Engineer: The target is Activator of Hsp90 ATPase homologue 1/2-like C-terminal domain-containing protein, from Chloroflexota.

Target sequence: MADVEKSRTIRAPIAAVWAALTDVDGIEGWMGVGQVQELDLTIGGRIAFFGDSTTGAFTVIDRPRRLAYTWRQAEWPAGWADSRVEWELSPAAEGTTVRLCHSHFPNEAERVSHDEGWDTYFLDPLQSRLESAD

Starting nanobody, numbered sequentially: QVQLQESGGGLVQAGGSLRLSCAASGIDIKKAFAAWYRQTPGKQRERIAIIYPFGSISYVDSVKGRFTISRDDAKNTMYLQMNSLIPEDTAVYYCNLLHLANGENEEFWGRGTQVTVSS

Folding the sequences together gives this model.
Amino acid sequence: MADVEKSRTIRAPIAAVWAALTDVDGIEGWMGVGQVQELDLTIGGRIAFFGDSTTGAFTVIDRPRRLAYTWRQAEWPAGWADSRVEWELSPAAEGTTVRLCHSHFPNEAERVSHDEGWDTYFLDPLQSRLESAD
Amino acid sequence: QVQLQESGGGLVQAGGSLRLSCAASGIDIKKAFAAWYRQTPGKQRERIAIIYPFGSISYVDSVKGRFTISRDDAKNTMYLQMNSLIPEDTAVYYCNLLHLANGENEEFWGRGTQVTVSS
Repeated sequence: MADVEKSRTIRAPIAAVWAALTDVDGIEGWMGVGQVQELDLTIGGRIAFFGDSTTGAFTVIDRPRRLAYTWRQAEWPAGWADSRVEWELSPAAEGTTVRLCHSHFPNEAERVSHDEGWDTYFLDPLQSRLESAD
Repeated sequence: QVQLQESGGGLVQAGGSLRLSCAASGIDIKKAFAAWYRQTPGKQRERIAIIYPFGSISYVDSVKGRFTISRDDAKNTMYLQMNSLIPEDTAVYYCNLLHLANGENEEFWGRGTQVTVSS
């Protein structure tokens, strides 16, 4: 089963992109008010989005370049292993190159759903917000 | 203009089934949280089913196992299949979309459709 891989060049400084992925107010500025239930930015710290329907724990925090966490949906059976989300940010001539990799899906239906969902719920609104910011 | 149009409500005997539809225009349903609510007279509107981002689905206990929420992105329509109906399911049913755009939560409601379950 293939990983989900995304890449965007966002016209914003790397520090702004990092803040938009790691600060509650920064995240909710594009994700929506009240959509972050928990964000404990430390290794092993809990992350929870969308009414706790998506949860995980941080595994890499290497500011401002790498951020990783585990990822599961609330209805996944307890015996299913968590999936893995990895962000990599790098400077580019006109902003920041943002790479996302989501791996270890429990099945193809979850991979397909997340492939579209990353664009719809994360990358599109993130880019729109950062490129329209003052 | 965002518009939500419910259909499929009506009178049904206990033990029966109904399928509600909610056709959306002016918004892509796949870009929103899709939910069904219901309201009985004198009570607060209750969310009974929701599709979260990334496809996670939640139901309240009173309908779990009997109701199924779904959506058809190509038809821009969401559905509620209601099986094994009981008189306590009598209510006005509303479709709801919560659109997460530019950090602002935009909420849209249908006008509602009556479901009446007779004993």

Analyst: Every structure and effect on binding here is computed rather than measured.

Engineer: What does K30L do in the binder's CDR1?

Analyst: Predicted affinity is essentially unchanged, so the parent stays. Leucine gives up lysine's salt bridge to target E116 but keeps the backbone hydrogen bond to target Y121, suggesting the charge pair adds little.

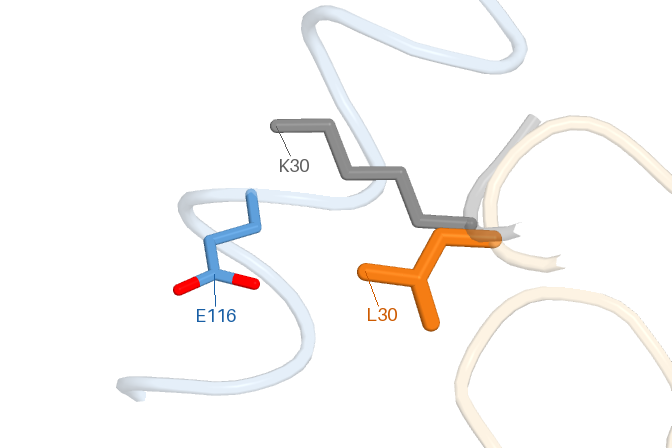
K30L beside target E116, with the old side chain gray, the new one orange and target residues blue. These views use one predicted model apiece and draw its polar contacts as dashes; the text counts only contacts that most of the models share.

Engineer: And K30N with P53W in CDR2?

Analyst: The modelled interaction gets far weaker, and the variant cannot be placed reliably. Binder P53 rests against target F50 and Y121, where tryptophan may be too bulky, though the two mutations aren't separated.

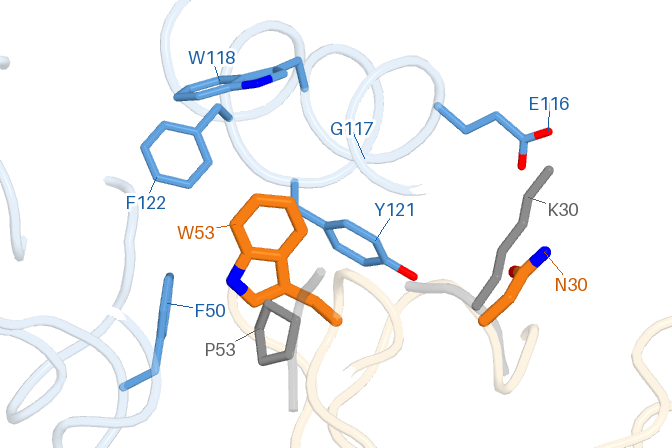
K30N and P53W near target F50, E116 and Y121.

Engineer: What about P53V and F54P, both in CDR2?

Analyst: They are expected to reduce affinity sharply, leaving no dependable binding position. The parent's F54 nestles among target F50, W71, H114, G117, W118 and F122, and its backbone hydrogen-bonds to target S113. Proline lacks both the aromatic ring and a backbone NH, which could matter here.

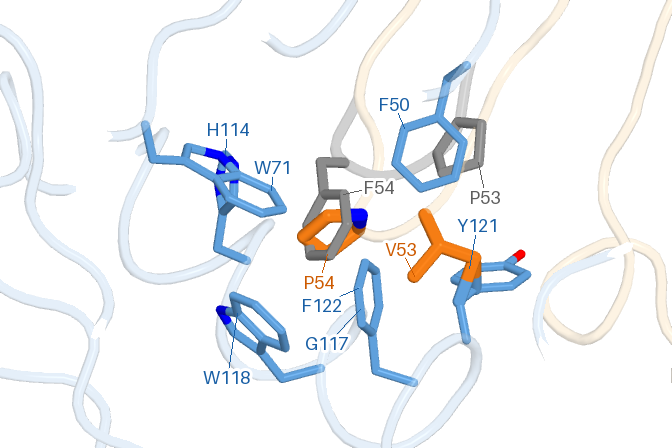
P53V and F54P among target F50, W71, W118 and F122.

Engineer: Suppose those positions become P53T and F54W.

Analyst: The modelled interaction is much weaker, again with an uncertain placement. Tryptophan may overfill the pocket, or threonine may loosen a loop that proline holds in shape.

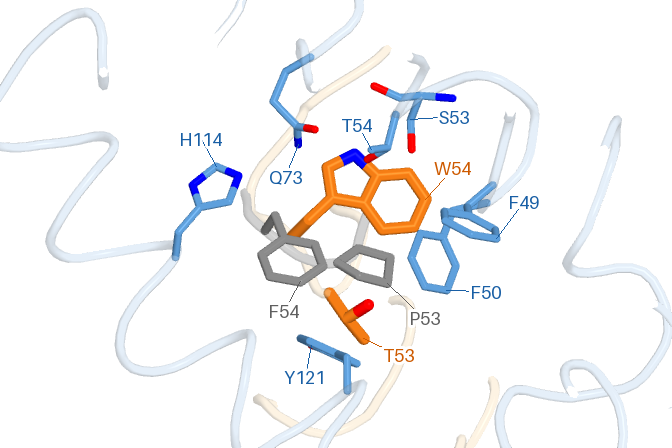
P53T and F54W, laid onto the parent's pose, near target F50, H114 and Y121.

Engineer: How does K30I fare with N105F in CDR3?

Analyst: This variant is expected to reduce affinity. Isoleucine loses the salt bridge, while phenylalanine trades a hydrogen bond to target V33's backbone for contact with target G32. Binder F54 and G103 also lose backbone bonds, which new packing elsewhere apparently doesn't offset.

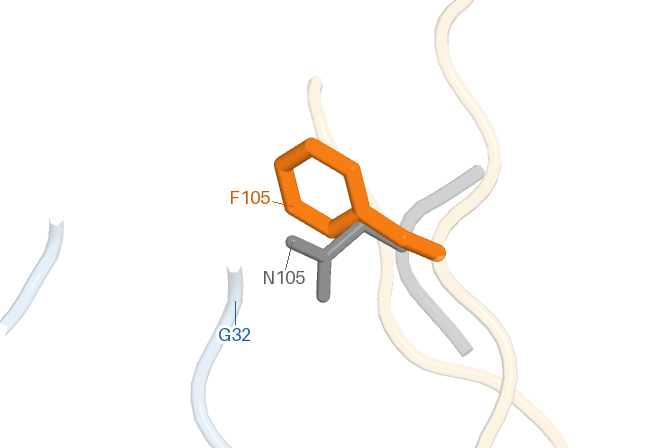
N105F by target G32, with the old binder laid onto the new pose.

Engineer: What happens with F33L in CDR1 and L100I in CDR3?

Analyst: The modelled interaction gets stronger, making this the new parent. Binder F33 lay against target Q35 and F50, whereas leucine only grazes target Q35 and Y121. Binder residue 100 moves from target Q35 to M31 and Y121, plausibly better hydrophobic partners, but either mutation could be responsible.

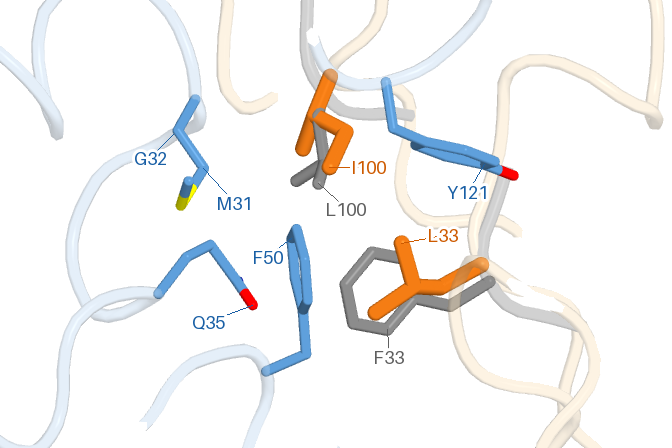
F33L and L100I near target M31, Q35, F50 and Y121.

Engineer: Take Y52H with P53T in CDR2.

Analyst: A large drop in affinity is predicted. Binder Y52 lay against target F50 and S53; histidine keeps the latter contact and hydrogen-bonds to the F50 backbone. Threonine retains proline's contacts and adds a backbone bond to target Q73. Those bonds may not compensate for tyrosine's larger ring or proline's rigidity.

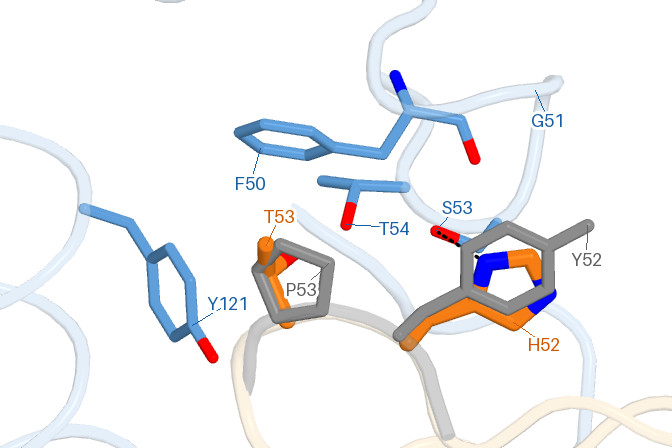
Y52H and P53T beside target F50, S53 and Y121.

Engineer: Does N102T in CDR3 matter?

Analyst: The modelled interaction is about as strong as before, and the parent stands. Asparagine has no persistent target contact, and threonine merely brushes target G29 and W30.

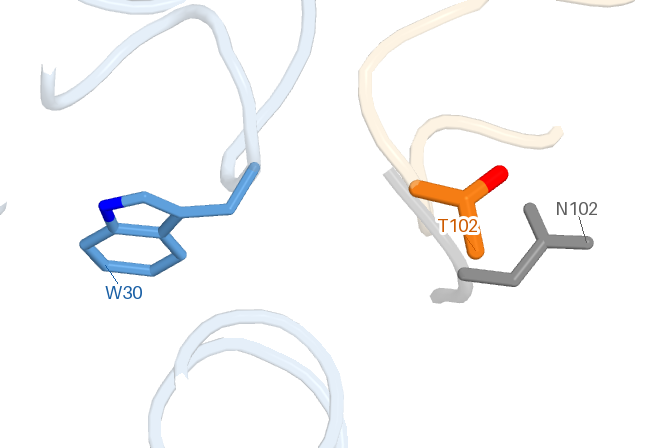
N102T next to target W30.

Engineer: And F54I with G55A in CDR2?

Analyst: Expected affinity falls. Isoleucine reaches target S113, H114 and G117 but loses phenylalanine's contacts with target F50, W71, W118 and F122, so it probably underfills the aromatic pocket. Alanine, like glycine, just skims target E75.

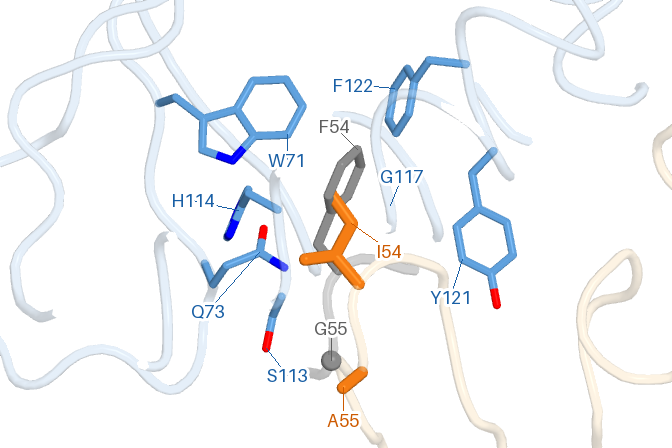
F54I and G55A near target W71, H114 and F122.

Engineer: What about G55N alone?

Analyst: It is expected to enhance affinity and joins the parent. Asparagine adds only a faint touch on target S113 to that on E75, while binder K31, A32 and F54 each lose a contact. The contacts don't explain the gain.

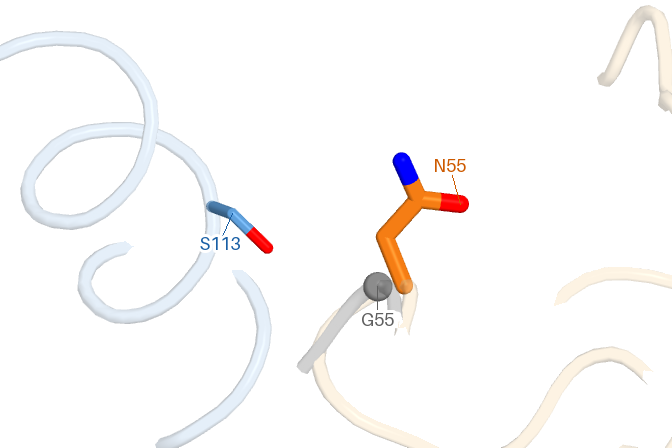
G55N beside target S113.

Engineer: How about I29L in CDR1 with N102T?

Analyst: Predicted affinity holds level, so neither is kept. Binder residue 29 has no lasting contact either way. Threonine still grazes target G29 and W30 but no longer P125 and S128, and binder G103 loses its backbone bond to target G29.

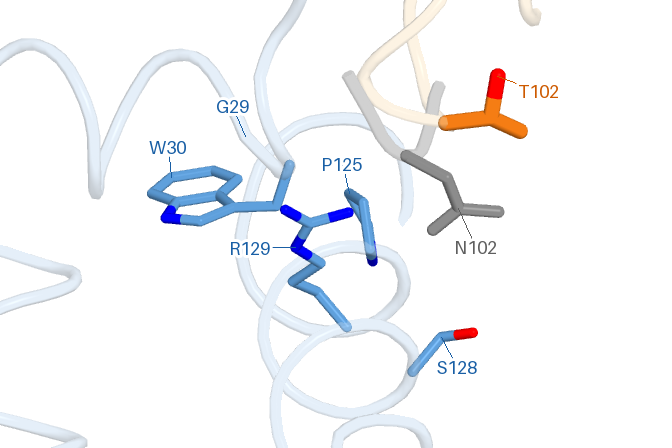
N102T near target G29, W30, P125 and S128.

Engineer: What comes of Y52H with G103T in CDR3?

Analyst: The modelled interaction weakens greatly. Histidine bonds to target F50's backbone but loses tyrosine's contact with target G51. Threonine forfeits glycine's backbone bond to target G29, and binder I100 and N105 lose contacts too, suggesting a disturbed CDR3. Either mutation may contribute.

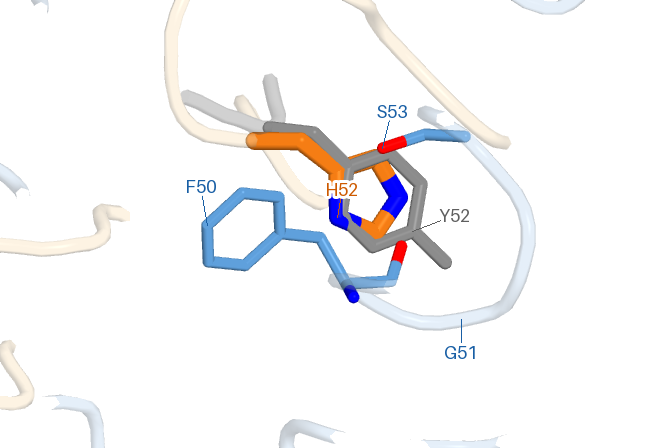
Y52H against target F50, G51 and S53.

Engineer: And N55G together with N102S?

Analyst: That is expected to reduce affinity. Glycine loses the light touch on target S113, and serine brushes only target W30. The result fits the earlier gain from G55N, though serine could share the cost.

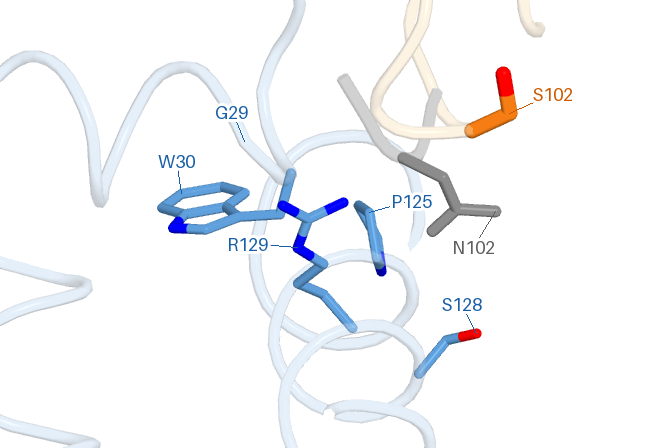
N102S near target G29, W30 and P125.

Engineer: What do S56H in CDR2 and N105V do?

Analyst: They make the modelled interaction far weaker. Histidine preserves serine's hydrogen bond to target E75 and adds contact with target S53. Valine meets target G32 but lacks the amide that bonds to target V33's backbone, and binder I100 leaves target Q35 and F50. Both replacements of N105 lose that bond, though neither comes alone.

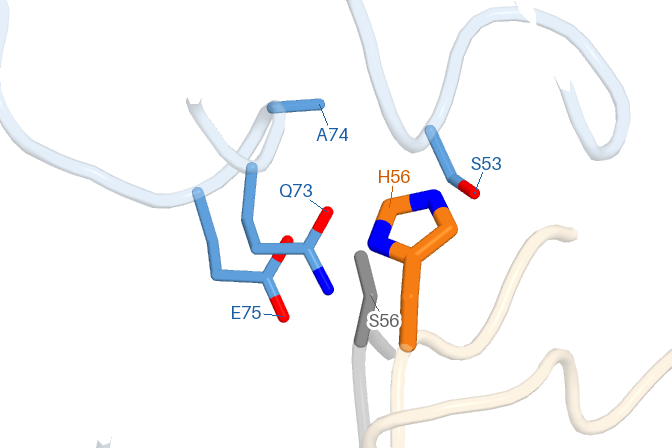
S56H near target S53 and E75.

Engineer: What about F54W by itself?

Analyst: It is expected to reduce affinity severely, and no trustworthy pose emerges. This mutation alone suffices, so the pocket that accommodates phenylalanine is probably too tight for tryptophan's double ring.

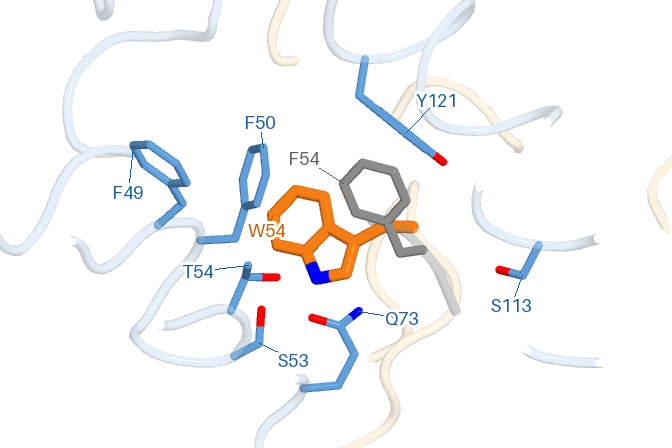
F54W, laid onto the parent's pose, near target F50, S113 and Y121.

Engineer: And Y52S alone?

Analyst: The modelled interaction becomes much weaker. Of tyrosine's contacts with target F50, G51 and S53, serine keeps only F50. The binder shifts, and its F54 loses target W118, suggesting that the tyrosine ring helps seat CDR2.

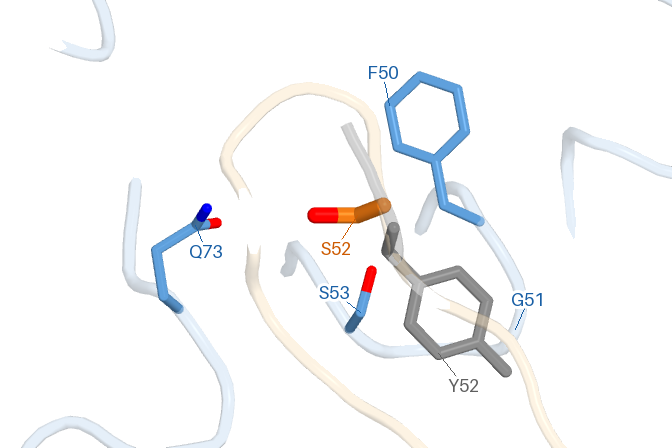
Y52S beside target F50, G51 and S53.

Engineer: How does H99A with N102T, both in CDR3, turn out?

Analyst: The pair is expected to enhance affinity and is carried forward. Binder residue 99 has no steady contact before or after, but T102 now forms a backbone-to-backbone bond with target W30. Binder I100 gains target Y121 and binder A101 gains target P125, while binder G103 loses its bond to target G29. N102T made no appreciable difference earlier, so alanine may let the loop resettle, though H99A is untested alone.

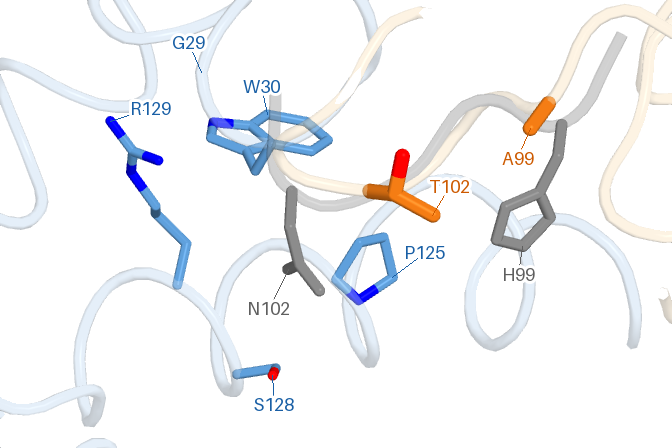
H99A and N102T near target G29, W30 and P125.

Engineer: Which design is best overall?

Analyst: That last variant, carrying F33L, G55N, H99A, L100I and N102T. Its modelled interaction is far stronger than the starting design's, and its interface is predicted with confidence.

Final sequence: QVQLQESGGGLVQAGGSLRLSCAASGIDIKKALAAWYRQTPGKQRERIAIIYPFNSISYVDSVKGRFTISRDDAKNTMYLQMNSLIPEDTAVYYCNLLAIATGENEEFWGRGTQVTVSS

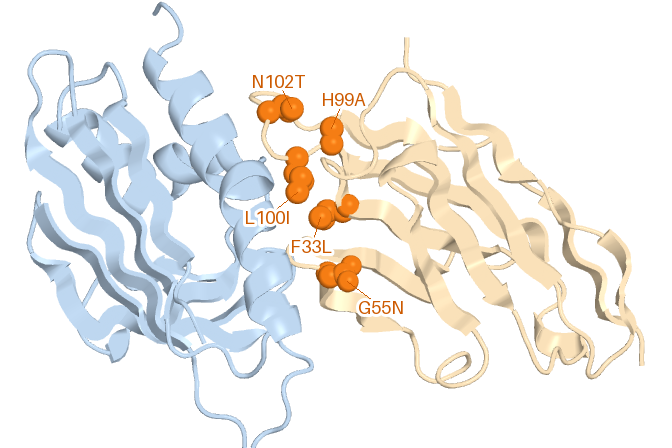
The final complex, with the target pale blue, the binder pale orange and side chains that differ from the start as orange spheres.

Engineer: What does this target want from a binder?

Analyst: The predictions favor a CDR2 with phenylalanine at 54, filling the pocket of target W71, H114, G117, Y121 and F122, and tyrosine at 52, covering target F50, G51 and S53. They prefer asparagine to glycine at binder 55. Binder P53, against target F50 and Y121, and binder S56, bonded to target E75, seem worth keeping, although neither is changed alone.

In CDR3, the favored combination has a small residue at 99, hydrophobic I100 against target Q35, F50 and Y121, and the backbones of A101 and T102 bonded to target M31 and W30. Binder K30's salt bridge looks dispensable. The predictions argue against tryptophan at binder 54 and serine at 52. With less certainty, since these come in pairs, they also disfavor proline or isoleucine at 54, histidine at 52 and hydrophobic replacements for binder N105.